Engineer: The target is a PaaI family thioesterase from a Syntrophomonadaceae bacterium.

Target sequence: MSEIENRGLEEELFNVLVEHNLQAPFYNMLGLKPTGLGKGWARYSLTLNRQHCNAQGIPHGGVIATMADTAMGNALGTMGIRPLTAELTLHLINSPQVGAQVVVEAEVVSTGSRLGFTKAIVTCEGRIVATAQGCFVNAGPVGP

Starting minibinder: MSELETLKARYAGPIDAIVRSINVVQEMSDLSPEDYEAFVKFLEHTLEDAEELLEEIKEEVKK

This is the structural model for those sequences.
């Protein structure tokens, strides 16, 4: 990761979140990278390659789902909440092509003591790939 | 996908999210007043998203 936009987070929280993302085995396996973090907001990117495809060379919808879930959960992470997915609603609209950079942007809609509600939009080259909404359970504070 | 087909697909998202969030809240015990407030805010926000998409659909149909 060469550079990640910090949209107004305290430096200590930003650094903790970045470190957690850089060390995440599943993110590294997929090539899923944070590109921006802010209070209640997160942006990620992923460049599609053959490892993301089914046997027919078509990008797997599960990769898009993982992008949305990750961005929505980390948007809650920027609010100090360690998220556990309770519900993920995903609607696939347009399939991206292998080689393309796919971008997801997520924001927190609202939070309570146990629940966090989020939404996300996935795009590729200016076109909508998917939309998502999520409900997460608060599993405690973000920590080192 | 045509503009109208894209809008119709996008419209389904908020509707499904409302139904699924109701199910989550119904199945959980010991939710706080803050959790119910967050749920109401999510419902209001999501309905506004759906209304905006419906207006876009109406305008596209006029073409």
């Amino acid at each position: 990761m060469s550079e990640i936009e910090n949209r107004g987070l305290e430096e200590e929280l930003f650094n903790v979140l970045v470190e957690h993302n850089l060390q995440a085995p599943f993110y590294n396996m997929l090539g899923l990278k944070p590109t921006g973090l802010g209070k209640g907001w997160a942006r990620y990117s992923l460049t599609l390659n053959r490892q993301h495809c089914n046997a027919q060379g078509i990008p797997h919808g599960g990769v898009i789902a993982t992008m949305a879930d990750t961005a929505m959960g980390n948007a809650l992470g920027t609010m100090g909440i360690r998220p556990l997915t309770a519900e993920l609603t995903l609607h696939l609209i347009n399939s991206p092509q292998v080689g393309a950079q796919v971008v997801v942007e997520a924001e927190v809609v609202s939070t309570g003591s146990r629940l966090g509600f989020t939404k996300a939009i996935v795009t590729c080259e200016g076109r909508i790939v998917a939309t998502a909404q999520g409900c997460f359970v608060n599993a405690g504070p973000v920590g080192p | 996908m045509s503009e109208l087909e894209t809008l119709k697909a996008r419209y389904a998202g908020p509707i499904d999210a409302i139904v699924r969030s109701i199910n989550v809240v119904q199945e959980m015990s010991d939710l706080s007043p803050e959790d119910y407030e967050a749920f109401v805010k999510f419902l209001e926000h999501t309905l506004e998203d759906a209304e905006e998409l419906l207006e876009e659909i109406k305008e596209e149909v006029k073409k």

Analyst: All structures and outcomes here are computed predictions, not laboratory measurements.

Engineer: The first trial changes binder Asp16 to Glu and Leu31 to Glu. Asp16 hydrogen-bonds to target His91, and Leu31 rests against target Leu115. What happens?

Analyst: The modelled interaction gets much weaker. Glu16 keeps its bond and reaches target Thr89, but Glu31 loses contact, and binder Ser29 loses its backbone bond to target Arg114. Placing a charge beside a leucine may be the cost.

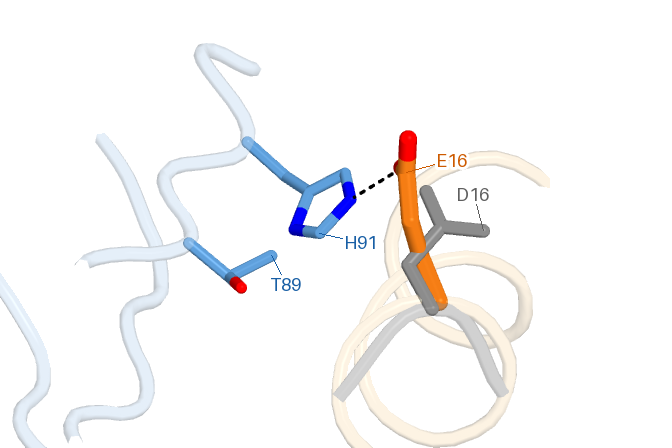
Asp16 to Glu, with the old side chain gray, the new one orange, and target Thr89 and His91 blue. These views use one predicted model apiece and draw its polar contacts as dashes; some don't hold up in repeat predictions, and the text doesn't count them.

Engineer: What about Met1 to Gln and Arg10 to His? Met1 grazes target Ile93 and Asn94, while Arg10 lies against target Ile93 and Ile128.

Analyst: That weakens the modelled interaction. Gln1 has no stable contact, and His10 still meets both isoleucines, so the contacts offer little explanation.

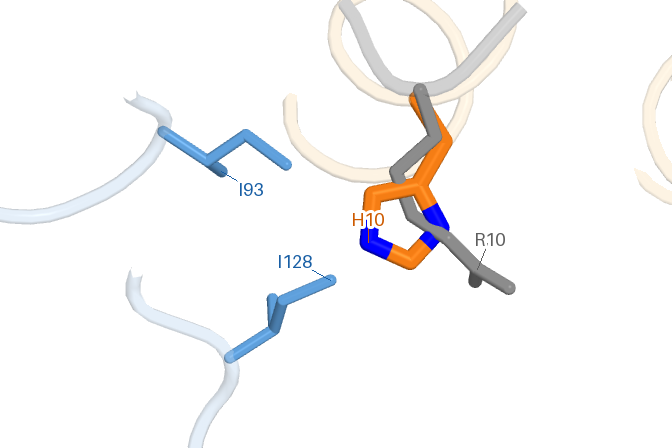
Arg10 to His beside target Ile93 and Ile128.

Engineer: And Ala12 to Thr with Ser32 to Asp? Ala12 brushes target His91, and Ser32 hydrogen-bonds to target Ser113.

Analyst: Predicted strength is about the same. Both replacements preserve those contacts, and binder Met28 gains target Val137 without evident benefit.

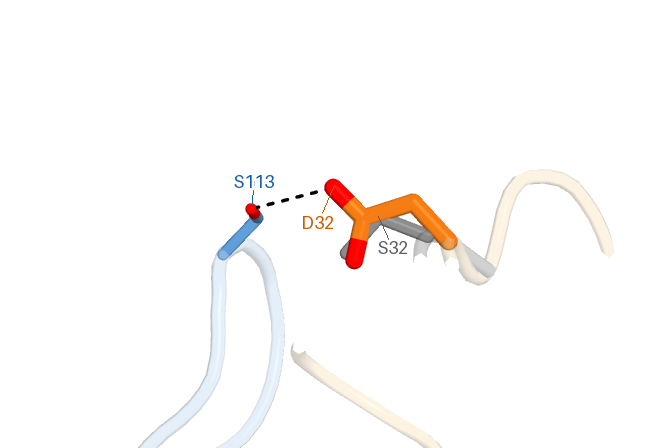
Ser32 to Asp beside target Ser113.

Engineer: This trial pairs Asp16 to Glu, at target His91, with His45 to Asp. His45 touches target Val109 and hydrogen-bonds to target Lys119.

Analyst: The modelled interaction holds level. Glu16 again adds target Thr89, while Asp45 keeps Val109 and forms a salt bridge with Lys119. Glu16 looks tolerable, which suggests Glu31 causes the first trial's loss.

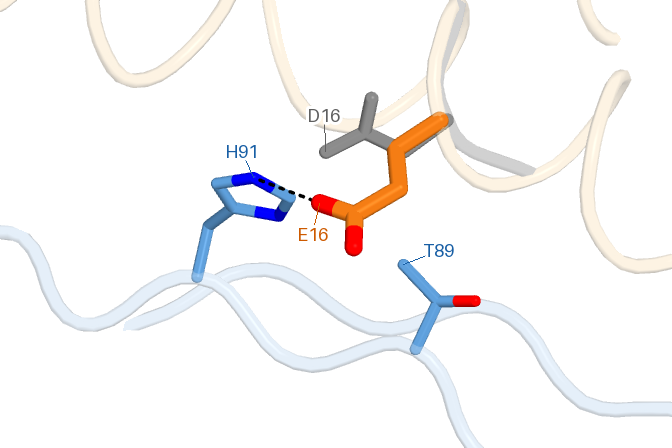
Asp16 to Glu near target Thr89 and His91.

Engineer: How about Val24 to His with Ser32 to Asp? Val24 sits against target Glu87 and Cys135, and Ser32 bonds to target Ser113.

Analyst: Little changes in predicted strength. His24 adds target Ala86, and Asp32 keeps the bond. Position 24 apparently has room for a larger side chain.

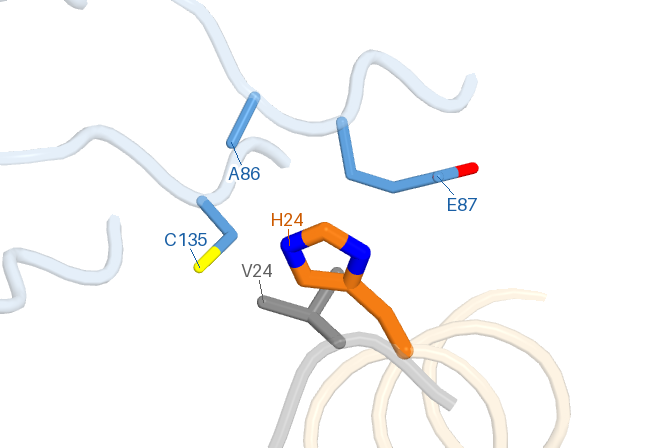
Val24 to His among target Ala86, Glu87 and Cys135.

Engineer: In the binder's loop, what of Asp30 to Ser and Leu31 to Ile? Asp30 skims target Arg114, and Leu31 meets target Leu115.

Analyst: The modelled interaction is essentially unchanged. Ser30 still skims Arg114, but Ile31 loses contact and binder Ser29 loses its backbone bond. Those same losses therefore seem insufficient to explain the first trial, making charge the likelier cause.

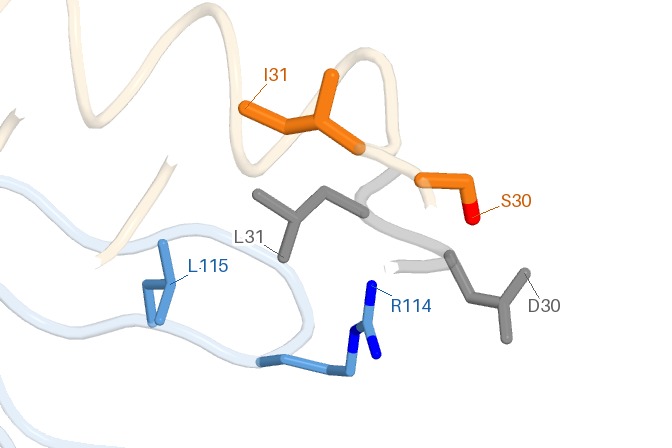
Leu31 to Ile and Asp30 to Ser near target Arg114 and Leu115.

Engineer: Next come Thr6 to Glu and Glu56 to Gln. Thr6 hardly reaches target Ile93, and Glu56 has no lasting target contact.

Analyst: The modelled interaction gets stronger, and this replaces the starting design as the baseline. Glu6 settles against Ile93, plausibly through its longer side chain. Gln56 stays off the interface, though its contribution cannot be separated.

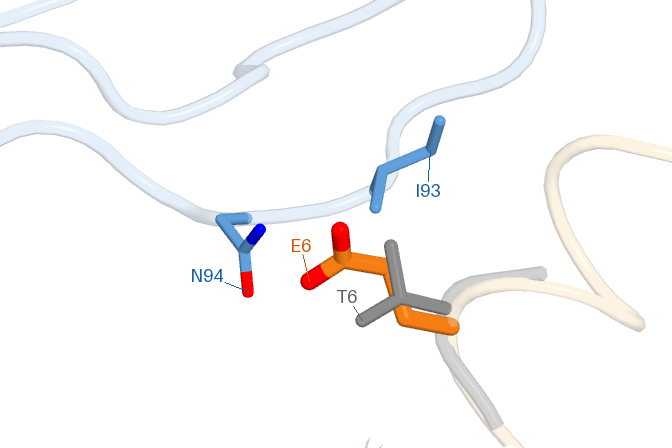
Thr6 to Glu beside target Ile93 and Asn94.

Engineer: What about Arg20 to Asn and Ser21 to Ala? Arg20 lies over target Glu87 and Thr89, forming a salt bridge with Glu87. Ser21 grazes target Phe117.

Analyst: This pair strengthens the modelled interaction and joins the baseline. Asn20 hydrogen-bonds to both Glu87 and Thr89, while Ala21 remains marginal. A compact amide may suit this strand better than a flexible arginine, and alanine may steady the helix.

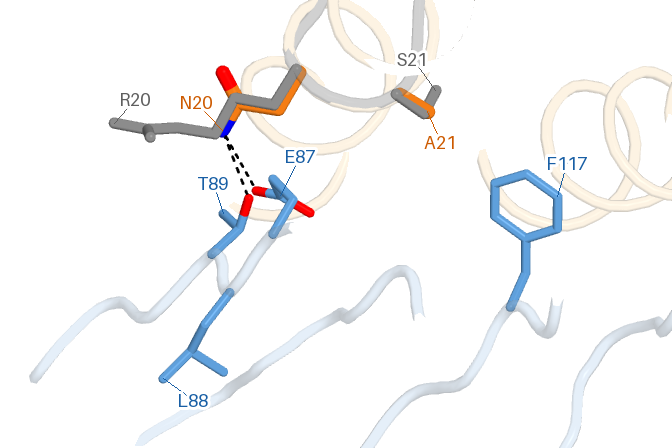
Arg20 to Asn and Ser21 to Ala with target Glu87, Leu88, Thr89 and Phe117.

Engineer: And Ala17 to Tyr with His45 to Tyr? Ala17 touches target Gln133, and His45 meets target Val109 and Lys119.

Analyst: The modelled interaction becomes far weaker. Tyr17 spreads across target Thr89, His91, Thr131, Ala132 and Gln133, adding hydrogen bonds, and Tyr45 keeps its partners. However, binder Asp35 stops nestling against target Leu115. The added bulk may disturb how the helices sit.

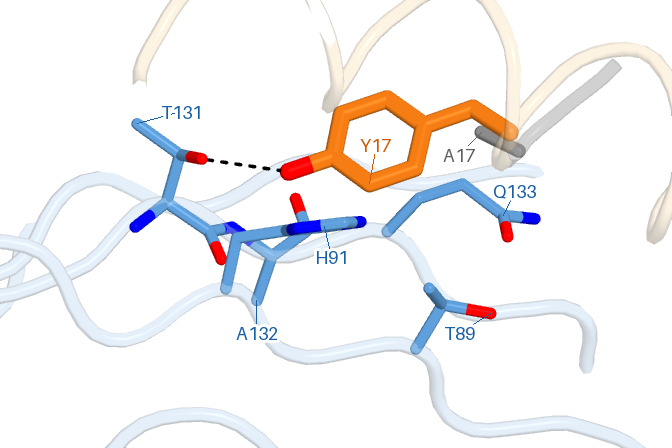
Ala17 to Tyr with target Thr89, His91, Thr131, Ala132 and Gln133.

Engineer: Now Asp35 to Thr accompanies His45 to Tyr. Asp35 hydrogen-bonds to the backbone of target Ser113, Arg114 and Leu115, plus Ser113's side chain. His45 bonds to target Lys119.

Analyst: A much weaker modelled interaction results. Thr35 loses the Leu115 backbone bond and contact with target Gly112, while Tyr45 retains only target Val109. Neutral threonine probably cannot match a carboxylate's hold on backbone amides, although either mutation may contribute.

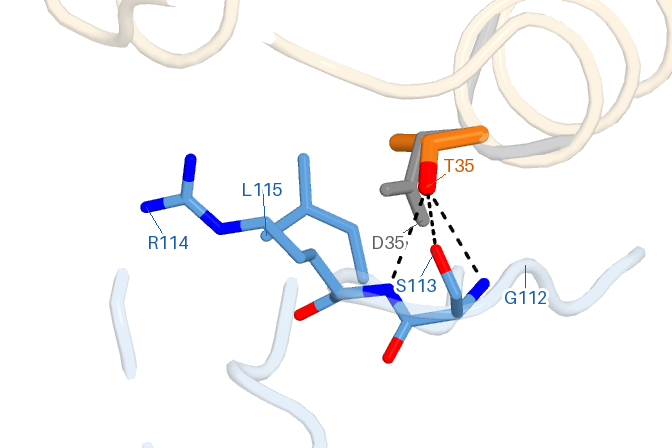
Asp35 to Thr against target Gly112, Ser113, Arg114 and Leu115.

Engineer: How do Met1 to Tyr and Lys41 to Leu fare? Met1 brushes target Ile93 and Asn94, and Lys41 leans on target Ser110.

Analyst: They weaken the modelled interaction. Tyr1 has no stable contact, and Leu41 stays on Ser110. Both trials replacing Met1 lose ground, hinting that it matters, but neither isolates it.

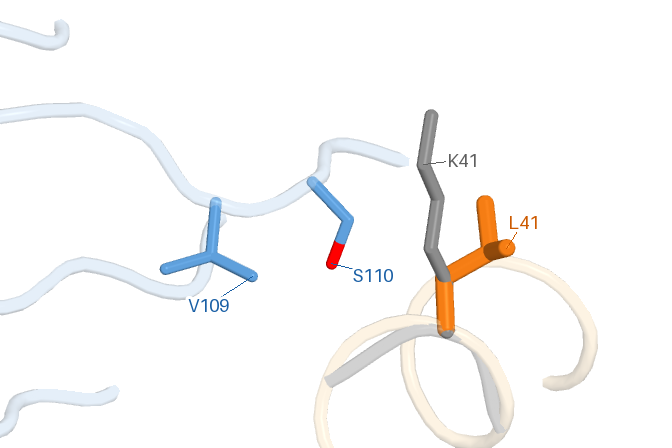
Lys41 to Leu beside target Val109 and Ser110.

Engineer: What of Ala12 to Asn and Phe42 to Gln? Ala12 skims target His91, while Phe42 presses against target Val109, Phe117 and Gln133.

Analyst: The modelled interaction weakens sharply. Asn12 remains peripheral, and Gln42 keeps only Phe117. Removing an aromatic ring from a largely hydrophobic patch is the likely cost.

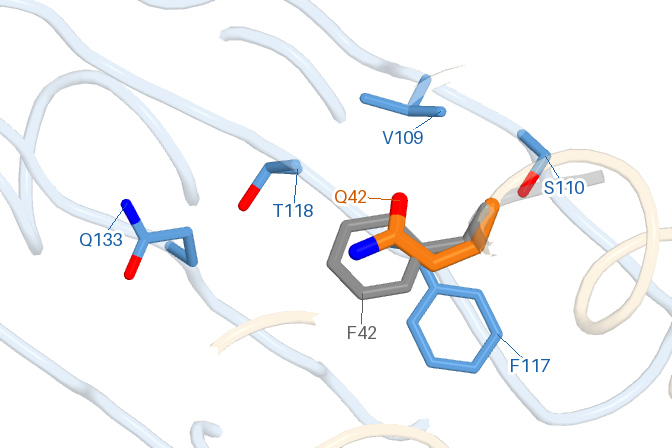
Phe42 to Gln with target Val109, Ser110, Phe117, Thr118 and Gln133.

Engineer: And Asp35 to Tyr with Lys41 to Arg? Asp35 holds the target loop from Gly112 to Leu115, and Lys41 touches target Ser110.

Analyst: The modelled interaction is far weaker, and the binder's placement is too uncertain to assign contacts. Tyrosine may be too large for the loop site.

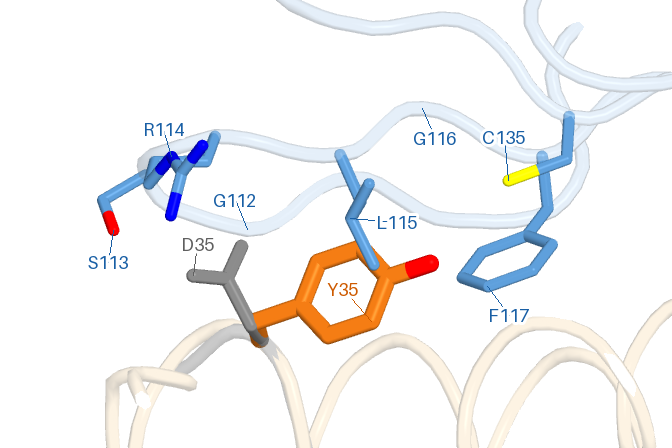
Asp35 to Tyr, overlaid on the earlier design's pose, near target Gly112 through Phe117 and Cys135.

Engineer: This trial changes Pro14 to Ala and Val24 to Leu. Pro14 grazes target Gln133, and Val24 meets target Glu87 and Cys135.

Analyst: The modelled interaction grows stronger, so both enter the baseline. Leu24 contacts target Ala86 and Cys135, while Ala14 has no steady partner. Binder Glu6 gains target Ile128, and binder Ala9 gains target Ile93. Leucine may fit its nonpolar neighbors better, and removing proline may regularize the first helix.

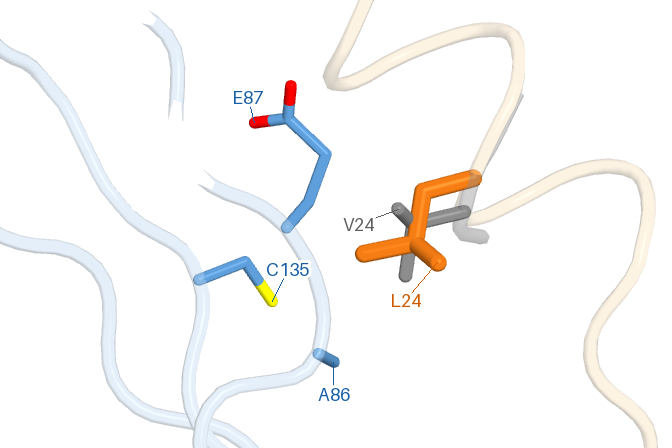
Val24 to Leu among target Ala86, Glu87 and Cys135.

Engineer: What about Leu24 to Phe with Phe42 to Asp? Leu24 touches target Ala86 and Cys135, and Phe42 covers target Val109, Phe117 and Gln133.

Analyst: That makes the modelled interaction weaker. Asp42 loses Gln133, and Phe24 reaches target Glu87 as binder Asn20 loses its bond there. Charge on the hydrophobic patch and crowding near Glu87 could both contribute.

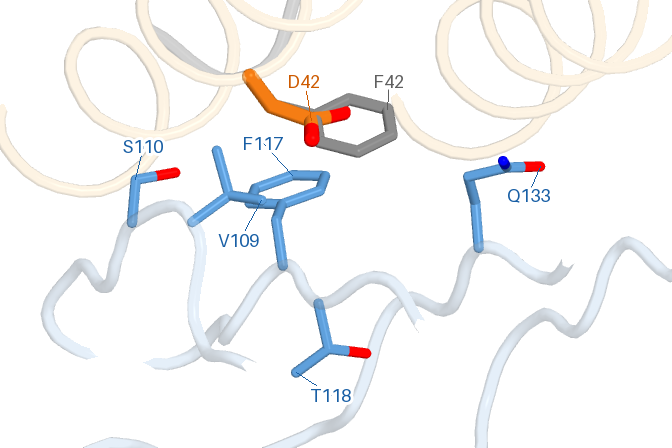
Phe42 to Asp with target Val109, Ser110, Phe117, Thr118 and Gln133.

Engineer: Next are Asp16 to Ser and Ala17 to Asn. Asp16 bonds to target His91, and Ala17 now rests on target Thr89 and Gln133.

Analyst: The modelled interaction gets weaker. Ser16 hardly reaches the target, Asn17 bonds to His91 and Gln133, and binder Asn20 loses target Glu87. The new bonds apparently fail to repay the lost ones.

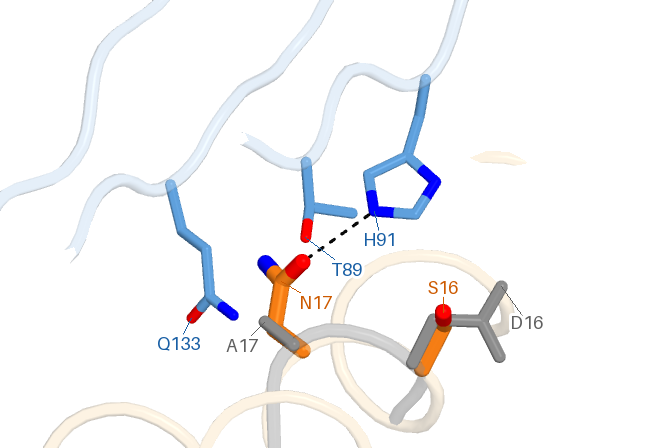
Ala17 to Asn and Asp16 to Ser near target Thr89, His91 and Gln133.

Engineer: How about Phe39 to Tyr and Lys41 to His? The original residues touch target Phe117 and Ser110, respectively.

Analyst: Predicted strength stays about level, and the baseline stands. Both contacts persist, and His41 adds a bond to the backbone of target Val109. Either aromatic ring seems acceptable at position 39.

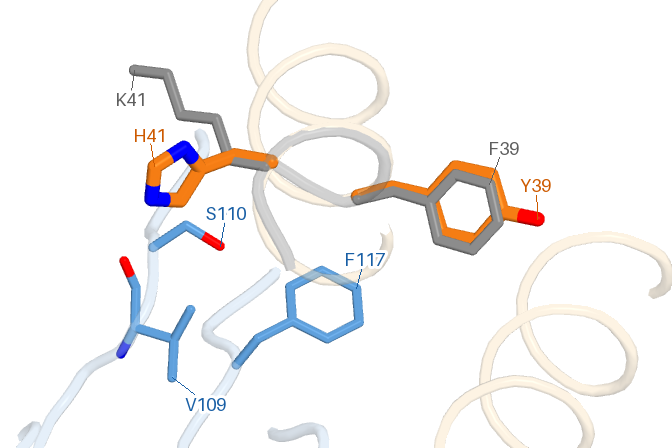
Lys41 to His and Phe39 to Tyr beside target Val109, Ser110 and Phe117.

Engineer: And Ala17 to Glu with Glu34 to Gln? Ala17 meets target Thr89 and Gln133, and Glu34 touches target Gly112.

Analyst: The modelled interaction comes out weaker. Those contacts remain, and Glu17 forms a salt bridge with target Lys119, which trades its bond with binder His45 for one with binder Thr46. Binder Glu6 and Ala9 each lose an isoleucine contact, suggesting that a larger residue at 17 shifts the helix.

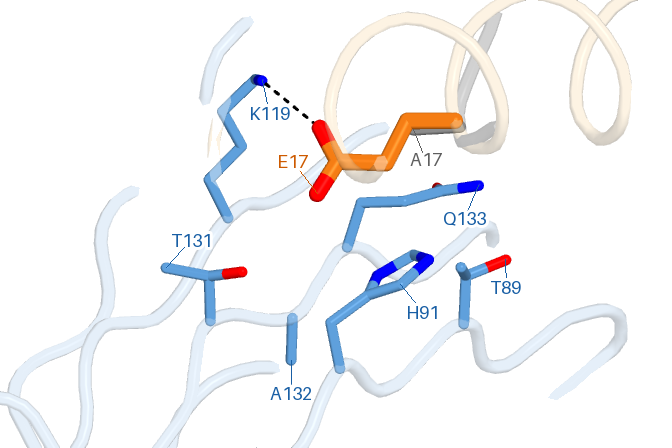
Ala17 to Glu with target Thr89, His91, Lys119 and Thr131 through Gln133.

Engineer: Which design is best overall?

Analyst: It carries Thr6 to Glu, Pro14 to Ala, Arg20 to Asn, Ser21 to Ala, Val24 to Leu and Glu56 to Gln. Its modelled interaction is far stronger than the starting design's, with a confidently predicted interface.

Final sequence: MSELEELKARYAGAIDAIVNAINLVQEMSDLSPEDYEAFVKFLEHTLEDAEELLEQIKEEVKK

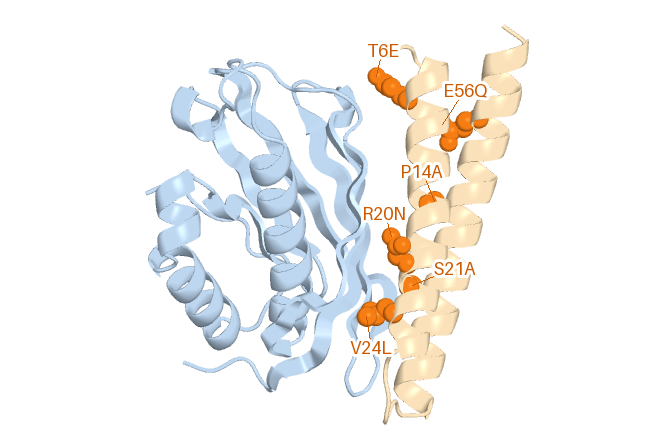
The final complex, with the target pale blue, the binder pale orange, and side chains differing from the start as orange spheres.

Engineer: What does this target want from a binder?

Analyst: With mutations always paired, individual roles are inferred. On the binder's first helix, the predictions favor glutamate at 6, which in the final design lies against target Ile93 and Ile128, bonds to target Asn94 and forms a salt bridge with target Arg127. They also favor an acid at 16 for target His91, small alanine at 17, asparagine at 20 for target Glu87 and Thr89, and leucine at 24 for target Ala86 and Cys135.

On the second helix, they favor aspartate at 35 for the target loop's backbone, aromatics at 39 and 42 around target Phe117, and polar partners at 45 and 49 for target Lys119. They argue against replacing binder Asp35, enlarging position 17, putting an acid at 31 or making 42 polar, even when new contacts appear.